# Tuning a minibinder for a Hymenobacter outer membrane protein

The target is a Hymenobacter outer membrane protein containing a beta-barrel domain.

Target sequence: MKFSAFLLGTALALPLAAAQTSPNKSYVGLNAGASFALGDFGKADYFNNQAGFAKTGLHVALDGAHFFGGGIVGLAGQVAFTDNGRLTAKDLTDQFGPGFTDGFGVAESTLRSDKRYRRLTAMVGPTFMFGGDKLKLEVRGLVGLVHSLGTPTVTVQLEDNDQTLLTQYSSTSTVFGYQAGLGLHYALTPALGVVLRGDYLGASDLSIDNANRTNNAGRLQTKQPVTALNTSLGLTFAFGK

Starting binder: MSEEEKEKRLEEIRERLKKLAEKNPQAQTLYILFERFRKNPSIKDKSPEHARAFLKHFFGDLPEELEEILKELKEIA

Predicted starting complex, target first:
Amino acid sequence: MKFSAFLLGTALALPLAAAQTSPNKSYVGLNAGASFALGDFGKADYFNNQAGFAKTGLHVALDGAHFFGGGIVGLAGQVAFTDNGRLTAKDLTDQFGPGFTDGFGVAESTLRSDKRYRRLTAMVGPTFMFGGDKLKLEVRGLVGLVHSLGTPTVTVQLEDNDQTLLTQYSSTSTVFGYQAGLGLHYALTPALGVVLRGDYLGASDLSIDNANRTNNAGRLQTKQPVTALNTSLGLTFAFGK
Amino acid sequence: MSEEEKEKRLEEIRERLKKLAEKNPQAQTLYILFERFRKNPSIKDKSPEHARAFLKHFFGDLPEELEEILKELKEIA
């Protein structure tokens, strides 16, 4: 599609969709569901140094929107908590164990991990909602902050002398992020509804510190991409005119 | 390669690693592992690929000097 044709198509489609849409009330919603780690964030691949080993996990969000003049265009906001799991013993033994044991003399019992991928997000942006009184489709784009509450740690110790080869620390970085989302709203009553959501999350890389022997030679940072598909089911409370 | 040549090359690598390890956590980790492997000379199955992946995964990209050391260790093995 040429740029000119895209702009003209958009300029014609929005007024037509607005004319066919029932008035949109403001809403607030509470959503819960699953987060699917995407890209390198979700890779379980030792030889990919950006692989995060993140898992499918919990996503909980409080969101809402106000639609200007009850039209199709509004401003949405979200705060969310997401947990994408931890490094499992199987991740450590299947990915690091054979290489470490054979190559470096590091037994599996010397690798330890704790903490989980957990984050808070706070984002705002435009939203567009189309449809009739009972069933509406929402498309939104949000930008804001992604705050890491933690990332998995790794400690690698030599089995015979308690010497630490590596400490990977948990990240508490705050980075910029964005979401692109779809929501399918169904009205149960004039005020109460349900919503099915799918949100793509992207963010700047988290910084993770790594050290040997409790920082004797200082720390080096690695970068962890964070991308996820957050799916949820929510309850909405509509209010206003 | 003779055992004398092999040992001379390993000692040269040891000195390079020891110097790097004063300022670089990647090199410090590799130095500790290198000293362990030298004390156990019957260990023959070293995987430079796994060593490289370990160092990269937890410390990021390797400096050129460490890449050269890993290549030399593969040649000696």
């Amino acid at each position: 599609m040429k740029f000119s044709a895209f702009l003209l198509g958009t300029a014609l489609a929005l007024p037509l969709a607005a004319a066919q849409t029932s008035p949109n009330k403001s809403y607030v919603g509470l959503n819960a569901g699953a987060s699917f780690a995407l890209g390198d964030f979700g890779k379980a691949d030792y030889f990919n140094n950006q692989a995060g080993f993140a898992k499918t996990g919990l996503h909980v969000a409080l969101d809402g929107a106000h639609f200007f003049g009850g039209g199709i265009v509004g401003l949405a906001g979200q705060v969310a908590f997401t947990d994408n799991g931890r490094l499992t013993a199987k991740d450590l033994t299947d990915q690091f164990g054979p290489g470490f044991t054979d190559g470096f003399g590091v037994a599996e019992s010397t690798l330890r991990s704790d903490k989980r991928y957990r984050r808070l997000t706070a984002m705002v942006g435009p939203t567009f909602m189309f449809g009739g009184d009972k069933l509406k489709l929402e498309v939104r784009g949000l930008v804001g902050l992604v705050h890491s509450l933690g990332t998995p740690t790794v400690t690698v110790q030599l089995e015979d002398n308690d010497q630490t080869l590596l400490t990977q620390y948990s990240s508490t970085s705050t980075v910029f992020g964005y979401q692109a989302g779809l929501g399918l709203h169904y009205a149960l009553t004039p005020a109460l509804g349900v919503v099915l959501r799918g949100d793509y999350l992207g963010a700047s890389d988290l910084s993770i510190d790594n050290a040997n022997r409790t920082n004797n030679a200082g720390r080096l940072q690695t970068k962890q991409p964070v991308t996820a598909l957050n799916t949820s089911l929510g309850l909405t409370f509509a209010f206003g005119k | 390669m003779s055992e004398e040549e092999k040992e001379k090359r390993l000692e040269e690598i040891r000195e390079r690693l020891k110097k790097l390890a004063e300022k670089n956590p990647q090199a410090q980790t590799l130095y500790i592992l290198f000293e362990r492997f030298r004390k156990n000379p019957s260990i023959k199955d070293k995987s430079p690929e796994h060593a490289r992946a370990f160092l990269k995964h937890f410390f990021g990209d390797l400096p050129e000097e460490l890449e050269e050391i890993l290549k030399e260790l593969k040649e000696i093995a």

All structures and binding effects here are computed predictions, not measurements.

## E49Y and F59I

Do E49Y and F59I improve the predicted fit of the parent, the best design so far?

No, predicted binding worsens. In the binder's third helix, Glu49 only grazes the target's Phe47, while Phe59 rests against target Leu166, Asn210, Ala211 and Leu220. The candidate has no reliable pose. Isoleucine may fill that site poorly, but either change could be responsible.

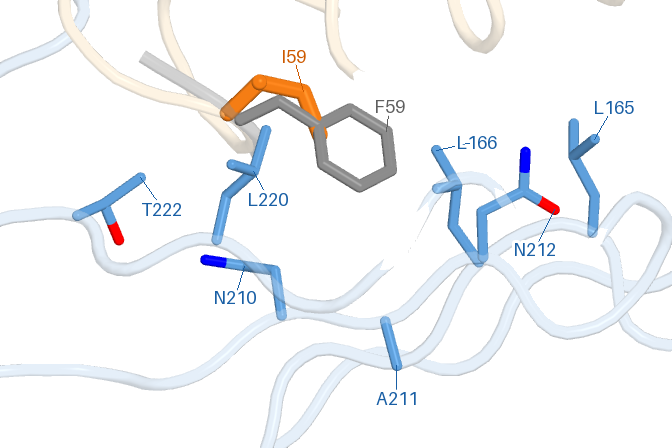
F59I near target Leu166, Ala211 and Leu220, with the old side chain gray, the new one orange and target residues blue. Throughout, dashed lines are the polar contacts of just the one model drawn; the text goes by what most predictions agree on, which may be fewer bonds.

## G60R

Is the G60R candidate predicted to bind more tightly or loosely than the parent?

More loosely. The binder's loop residue Gly60 hardly reaches target Thr222, and the candidate cannot be placed confidently. Arginine may crowd the site or restrict a backbone that needs glycine's freedom.

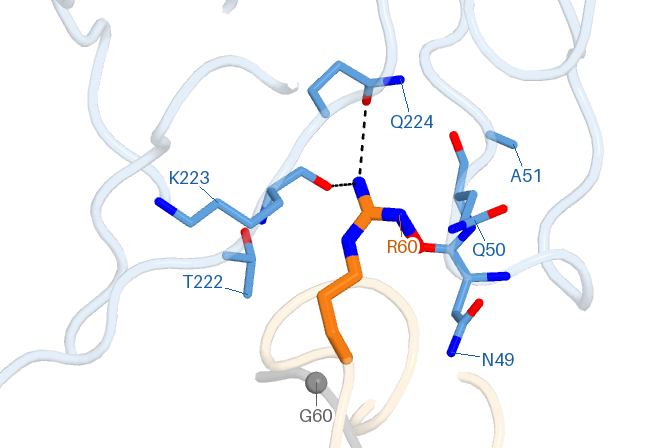
G60R near target Thr222, Lys223 and Gln224.

## T29Y and H50F

Compared with the parent, has predicted binding improved with T29Y and H50F?

No, it has declined. Binder Thr29, in the second helix, hydrogen-bonds to target Asn212 and the Leu165 backbone. Binder His50, in the third, lies against target Phe47 and Gly99. No dependable pose emerges; either new ring might fit badly.

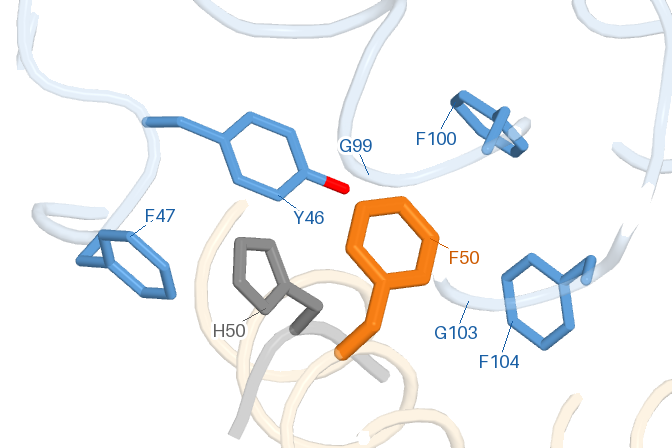
H50F near target Phe47, Gly99 and Phe100.

## A53K and F59T

True or false: the candidate with A53K and F59T is predicted to bind about as well as the parent?

False; it is predicted to bind worse, and its pose is uncertain. A long, charged lysine replaces the binder's Ala53 beside target Tyr46 and Phe47. Position 59 again loses its ring, which hints that size matters there, though neither change is isolated.

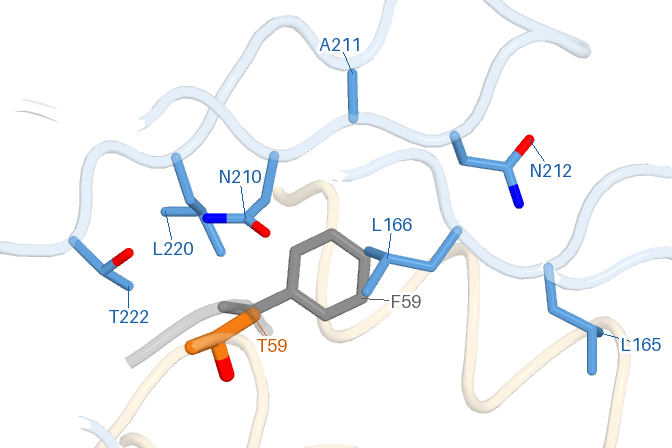
F59T near target Leu166, Asn210 and Leu220.

## T29I and E49V

Do T29I and E49V improve the modelled interface?

No, predicted binding is essentially unchanged, so the parent stays. Binder Ile29 trades threonine's hydrogen bonds for packing against target Phe104 and Leu165, while Val49 still just skims target Phe47. The new nonpolar contact may offset the lost bonds.

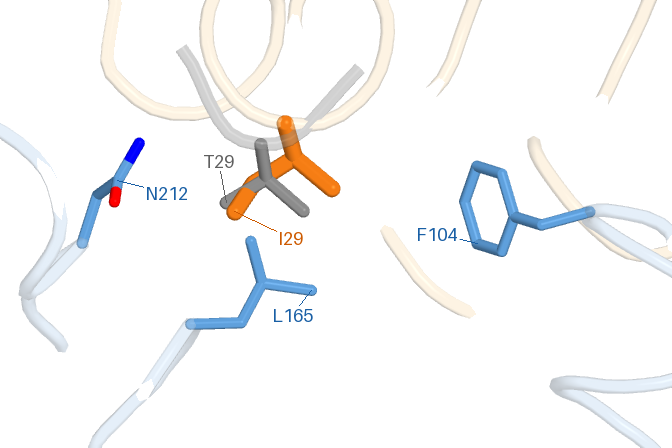
T29I near target Phe104, Leu165 and Asn212.

## D45G

Is D45G expected to give a tighter or a looser binder?

Neither; predicted affinity roughly matches the parent's, and the change is not kept. The binder's loop residue Asp45 only brushes target Asp102, and glycine makes no lasting contact. Binder Thr29 also loses its bond to the target's Leu165 backbone, at little apparent cost.

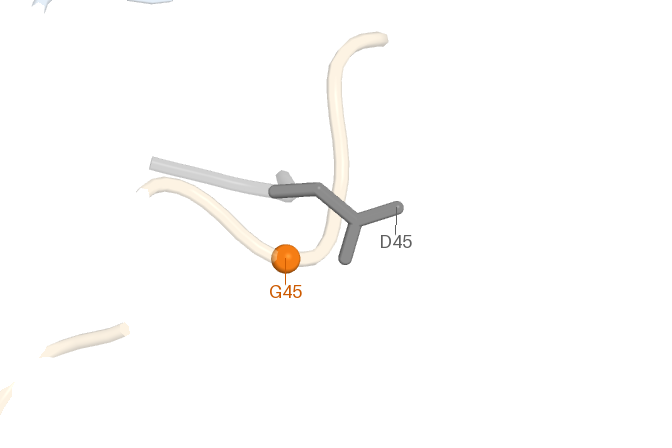
D45G, with no target residue close enough to draw.

## P25S and H50F

Has predicted binding improved in the candidate with P25S and H50F?

No, it has declined, with no trustworthy pose. The parent's Pro25, in the second helix, sits against target Ala217 and Leu220, and serine offers less nonpolar surface. H50F has now appeared in two weaker candidates, but never alone.

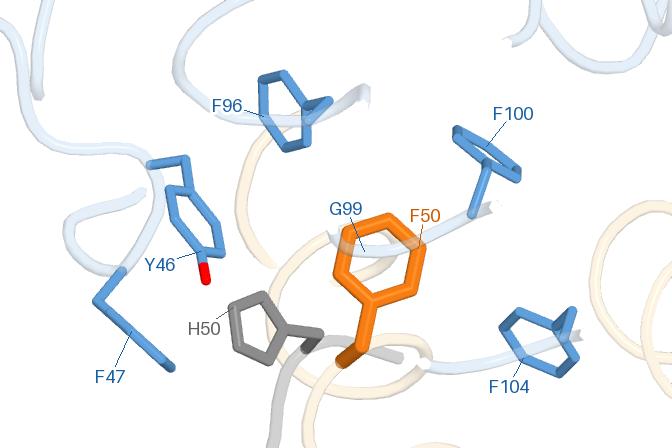
H50F near target Tyr46, Phe47 and Phe100.

## N24I

True or false: N24I leaves predicted binding about the same?

False; predicted binding is far worse. The binder's loop residue Asn24 scarcely meets target Ala217 and Leu220, and the candidate has no clear pose. Such slight contacts do not explain the drop. Asparagine often caps a helix, so isoleucine may unsettle the one starting at binder Pro25.

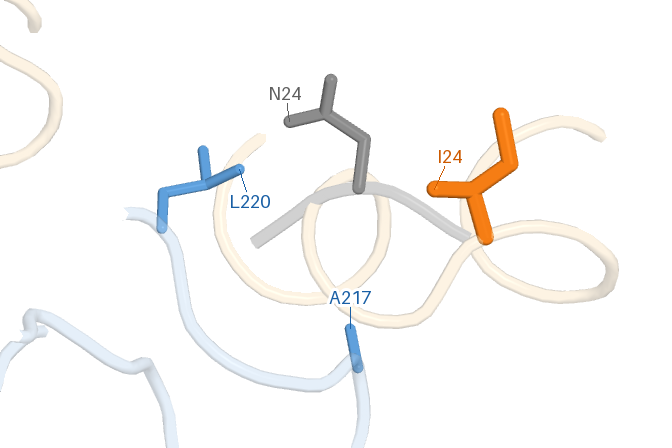
N24I laid onto the earlier design's pose, near target Ala217 and Leu220.

## H50E

Does H50E improve predicted complementarity with the target?

Yes, predicted binding improves, and this candidate becomes the parent. Binder His50 lay against target Phe47 and Gly99. Glu50 instead nestles against Gly97, Gly99 and Phe100 and hydrogen-bonds to the backbone of the last two. These residues lie at the start of a target helix, where exposed backbone NH groups plausibly welcome a carboxylate.

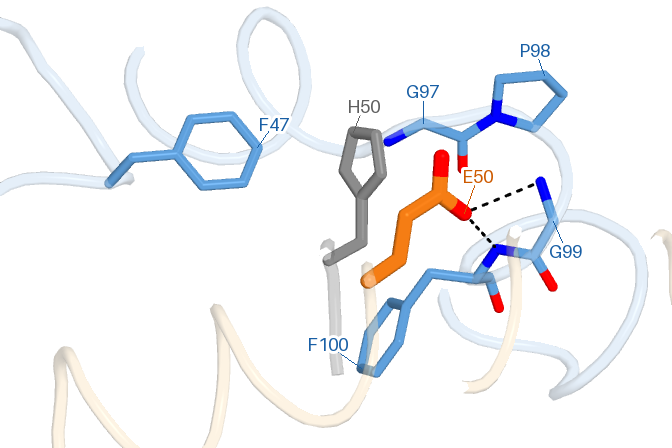
H50E near target Gly97, Gly99 and Phe100.

## I32E and F54K

Relative to the new parent, do I32E and F54K tighten or loosen predicted binding?

They loosen it greatly, leaving no credible pose. Binder Ile32, in the second helix, touches target Gln163 and Leu165. Binder Phe54, in the third, sits among target Tyr46, Phe96, Phe100, Val156, Leu165 and Leu166. Both changes bring charge to largely nonpolar surfaces, which is probably costly.

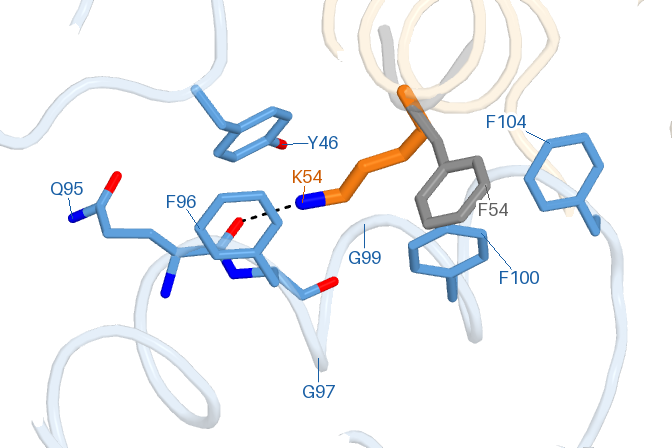
F54K near target Tyr46, Phe96 and Phe100.

## E50Q and F58I

Compared with the parent, has predicted binding improved with E50Q and F58I?

No, it has declined sharply, and the pose is unresolved. Glutamine removes the binder's charge beside the target's Gly99 and Phe100 backbone. Isoleucine removes the third-helix ring that meets target Leu92, Val154, Leu166 and Gln168. Either loss could matter.

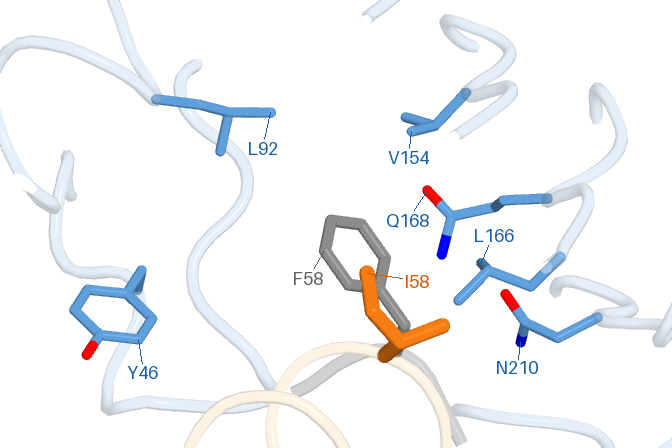
F58I near target Leu92, Val154 and Leu166.

## L33I and F54R

True or false: the candidate with L33I and F54R matches the parent in predicted binding?

False; it is predicted to bind far worse and cannot be positioned reliably. Binder Leu33, in the second helix, contacts target Phe100, Phe104 and Leu165. Arginine again puts charge in the hydrophobic site of binder position 54, the likelier problem, although isoleucine's different branching could contribute.

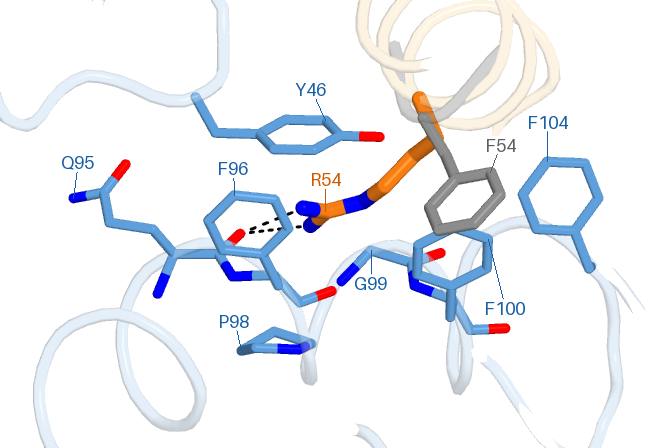
F54R near target Tyr46, Phe96 and Phe100.

## A53V and F54V

Do A53V and F54V improve the predicted fit?

No, predicted binding worsens. Binder Val53 keeps alanine's contacts with target Tyr46 and Phe47. Val54 reaches only target Phe96 and Phe100, losing Tyr46, Val156, Leu165 and Leu166. This suggests that the site needs bulk as well as hydrophobicity.

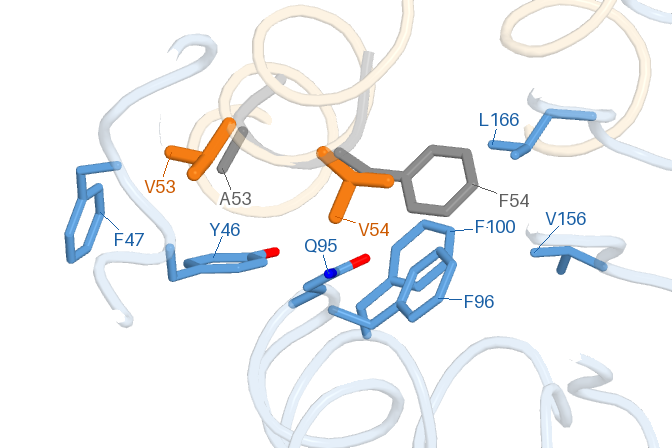
F54V and A53V near target Tyr46, Phe47, Phe96 and Phe100.

## Q28N and H57Y

Is the candidate with Q28N and H57Y predicted to be a tighter or a looser binder?

Tighter, and both changes carry forward. In the binder's second helix, Asn28 keeps glutamine's hydrogen bond to target Asn215 and adds one to Asn212. In the third, His57 bonded to the target backbone at Tyr46 and Asn48. Tyr57 bonds to the Ala51 backbone instead and spreads over Tyr46, Asn48, Asn49 and Phe53. Its longer reach may suit this loop, but the credit cannot be divided.

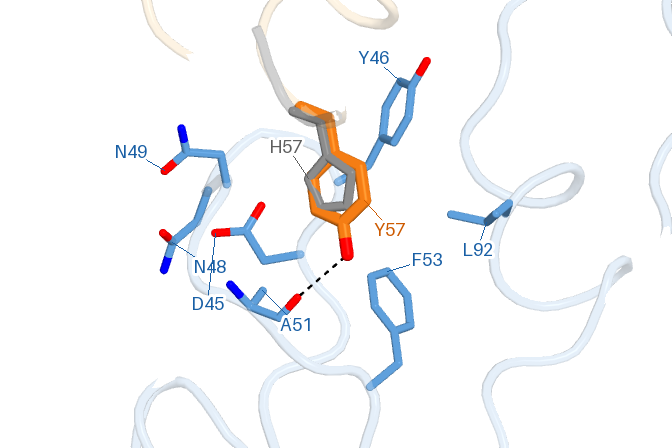
H57Y near target Tyr46, Asn48, Ala51 and Phe53.

## E22D and Y57S

Compared with this parent, has predicted binding improved with E22D and Y57S?

No, it has fallen steeply, with no convincing pose. Binder Glu22, in the first helix, makes only glancing contact with target Asn215 and Ala217. The likelier cause is serine, which is too short to replace Tyr57's packing and hydrogen bond.

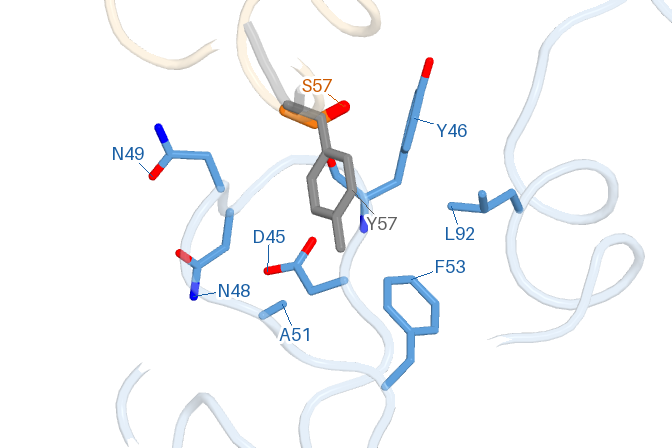
Y57S laid onto the earlier design's pose, near target Tyr46, Ala51 and Phe53.

## N40Y and Y57M

True or false: N40Y and Y57M leave predicted binding about equal to the parent's?

False; predicted binding is much worse. The binder's loop residue Asn40 bonded to the target's Gly103 backbone, whereas Tyr40 finds no stable contact. Binder Met57 still touches target Tyr46 and Phe53 but loses Asn48, Asn49 and the bond to Ala51. Hydrophobicity alone may not replace tyrosine, though N40Y clouds the comparison.

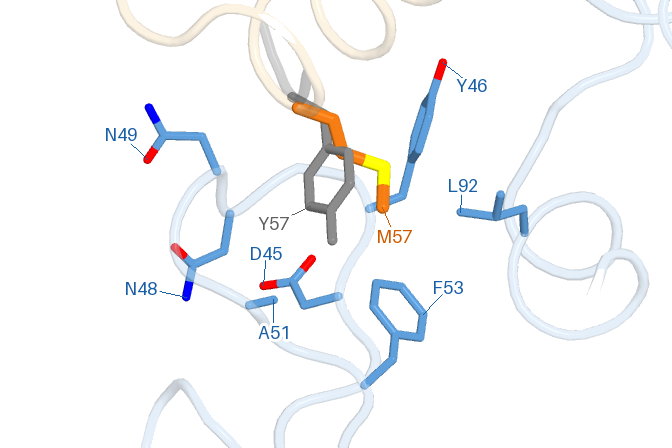
Y57M near target Tyr46, Asn48 and Phe53.

## S47A and A53T

Do S47A and A53T improve the modelled interface?

Yes, predicted binding improves, and both are kept. In the binder's third helix, Ala47 gives up serine's bond to the target's Gly99 backbone but stays against Phe104. Thr53 meets target Tyr46 and Phe47, as alanine did, and binder Asn40 loses its bond to target Gly103. The contacts do not explain the gain.

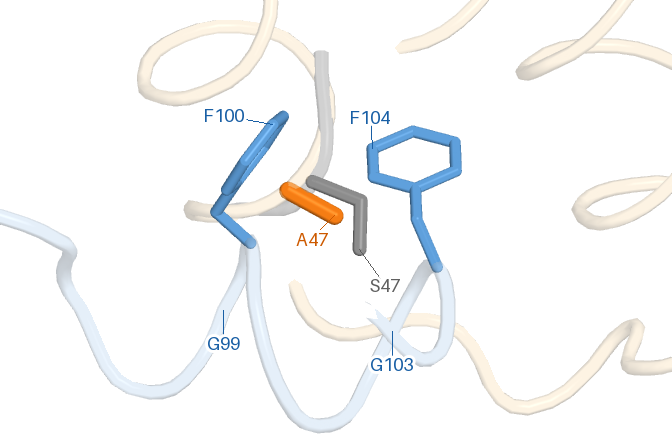
S47A near target Gly99 and Phe104.

## The best design

With Q28N, S47A, H50E, A53T and H57Y, this candidate is predicted to bind far better than the starting design, and its interface is modelled with confidence.

Final sequence: MSEEEKEKRLEEIRERLKKLAEKNPQANTLYILFERFRKNPSIKDKAPEEARTFLKYFFGDLPEELEEILKELKEIA

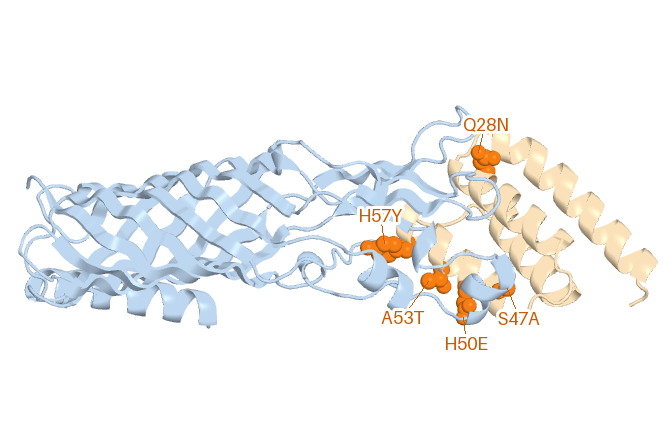
The final complex, with the target pale blue, the binder pale orange and side chains that differ from the start as orange spheres.

## What this target wants

The predictions favor large aromatic side chains on the binder's third helix. Phe54, Phe58 and Phe59 cover a hydrophobic surface around target Leu166, while Tyr57 adds packing and a backbone hydrogen bond in the neighboring loop. Every candidate that shrinks or charges one of these is predicted to bind worse, though each carries a second change.

The clearest single gain is glutamate at binder position 50, facing the target's Gly99 and Phe100 backbone. Nearby, the predictions favor alanine at binder position 47 and threonine at 53, as a pair.

On the binder's second helix, Pro25, Ile32 and Leu33 supply nonpolar packing, Asn28 and Thr29 bond to target Asn212, and Arg36 forms a salt bridge with target Asp160. Isoleucine appears tolerated at binder position 29, as does glycine at 45.

The predictions argue against charge in the hydrophobic core of the interface. They also disfavor isoleucine for binder Asn24 and arginine for Gly60, loop positions that matter despite making little contact with the target.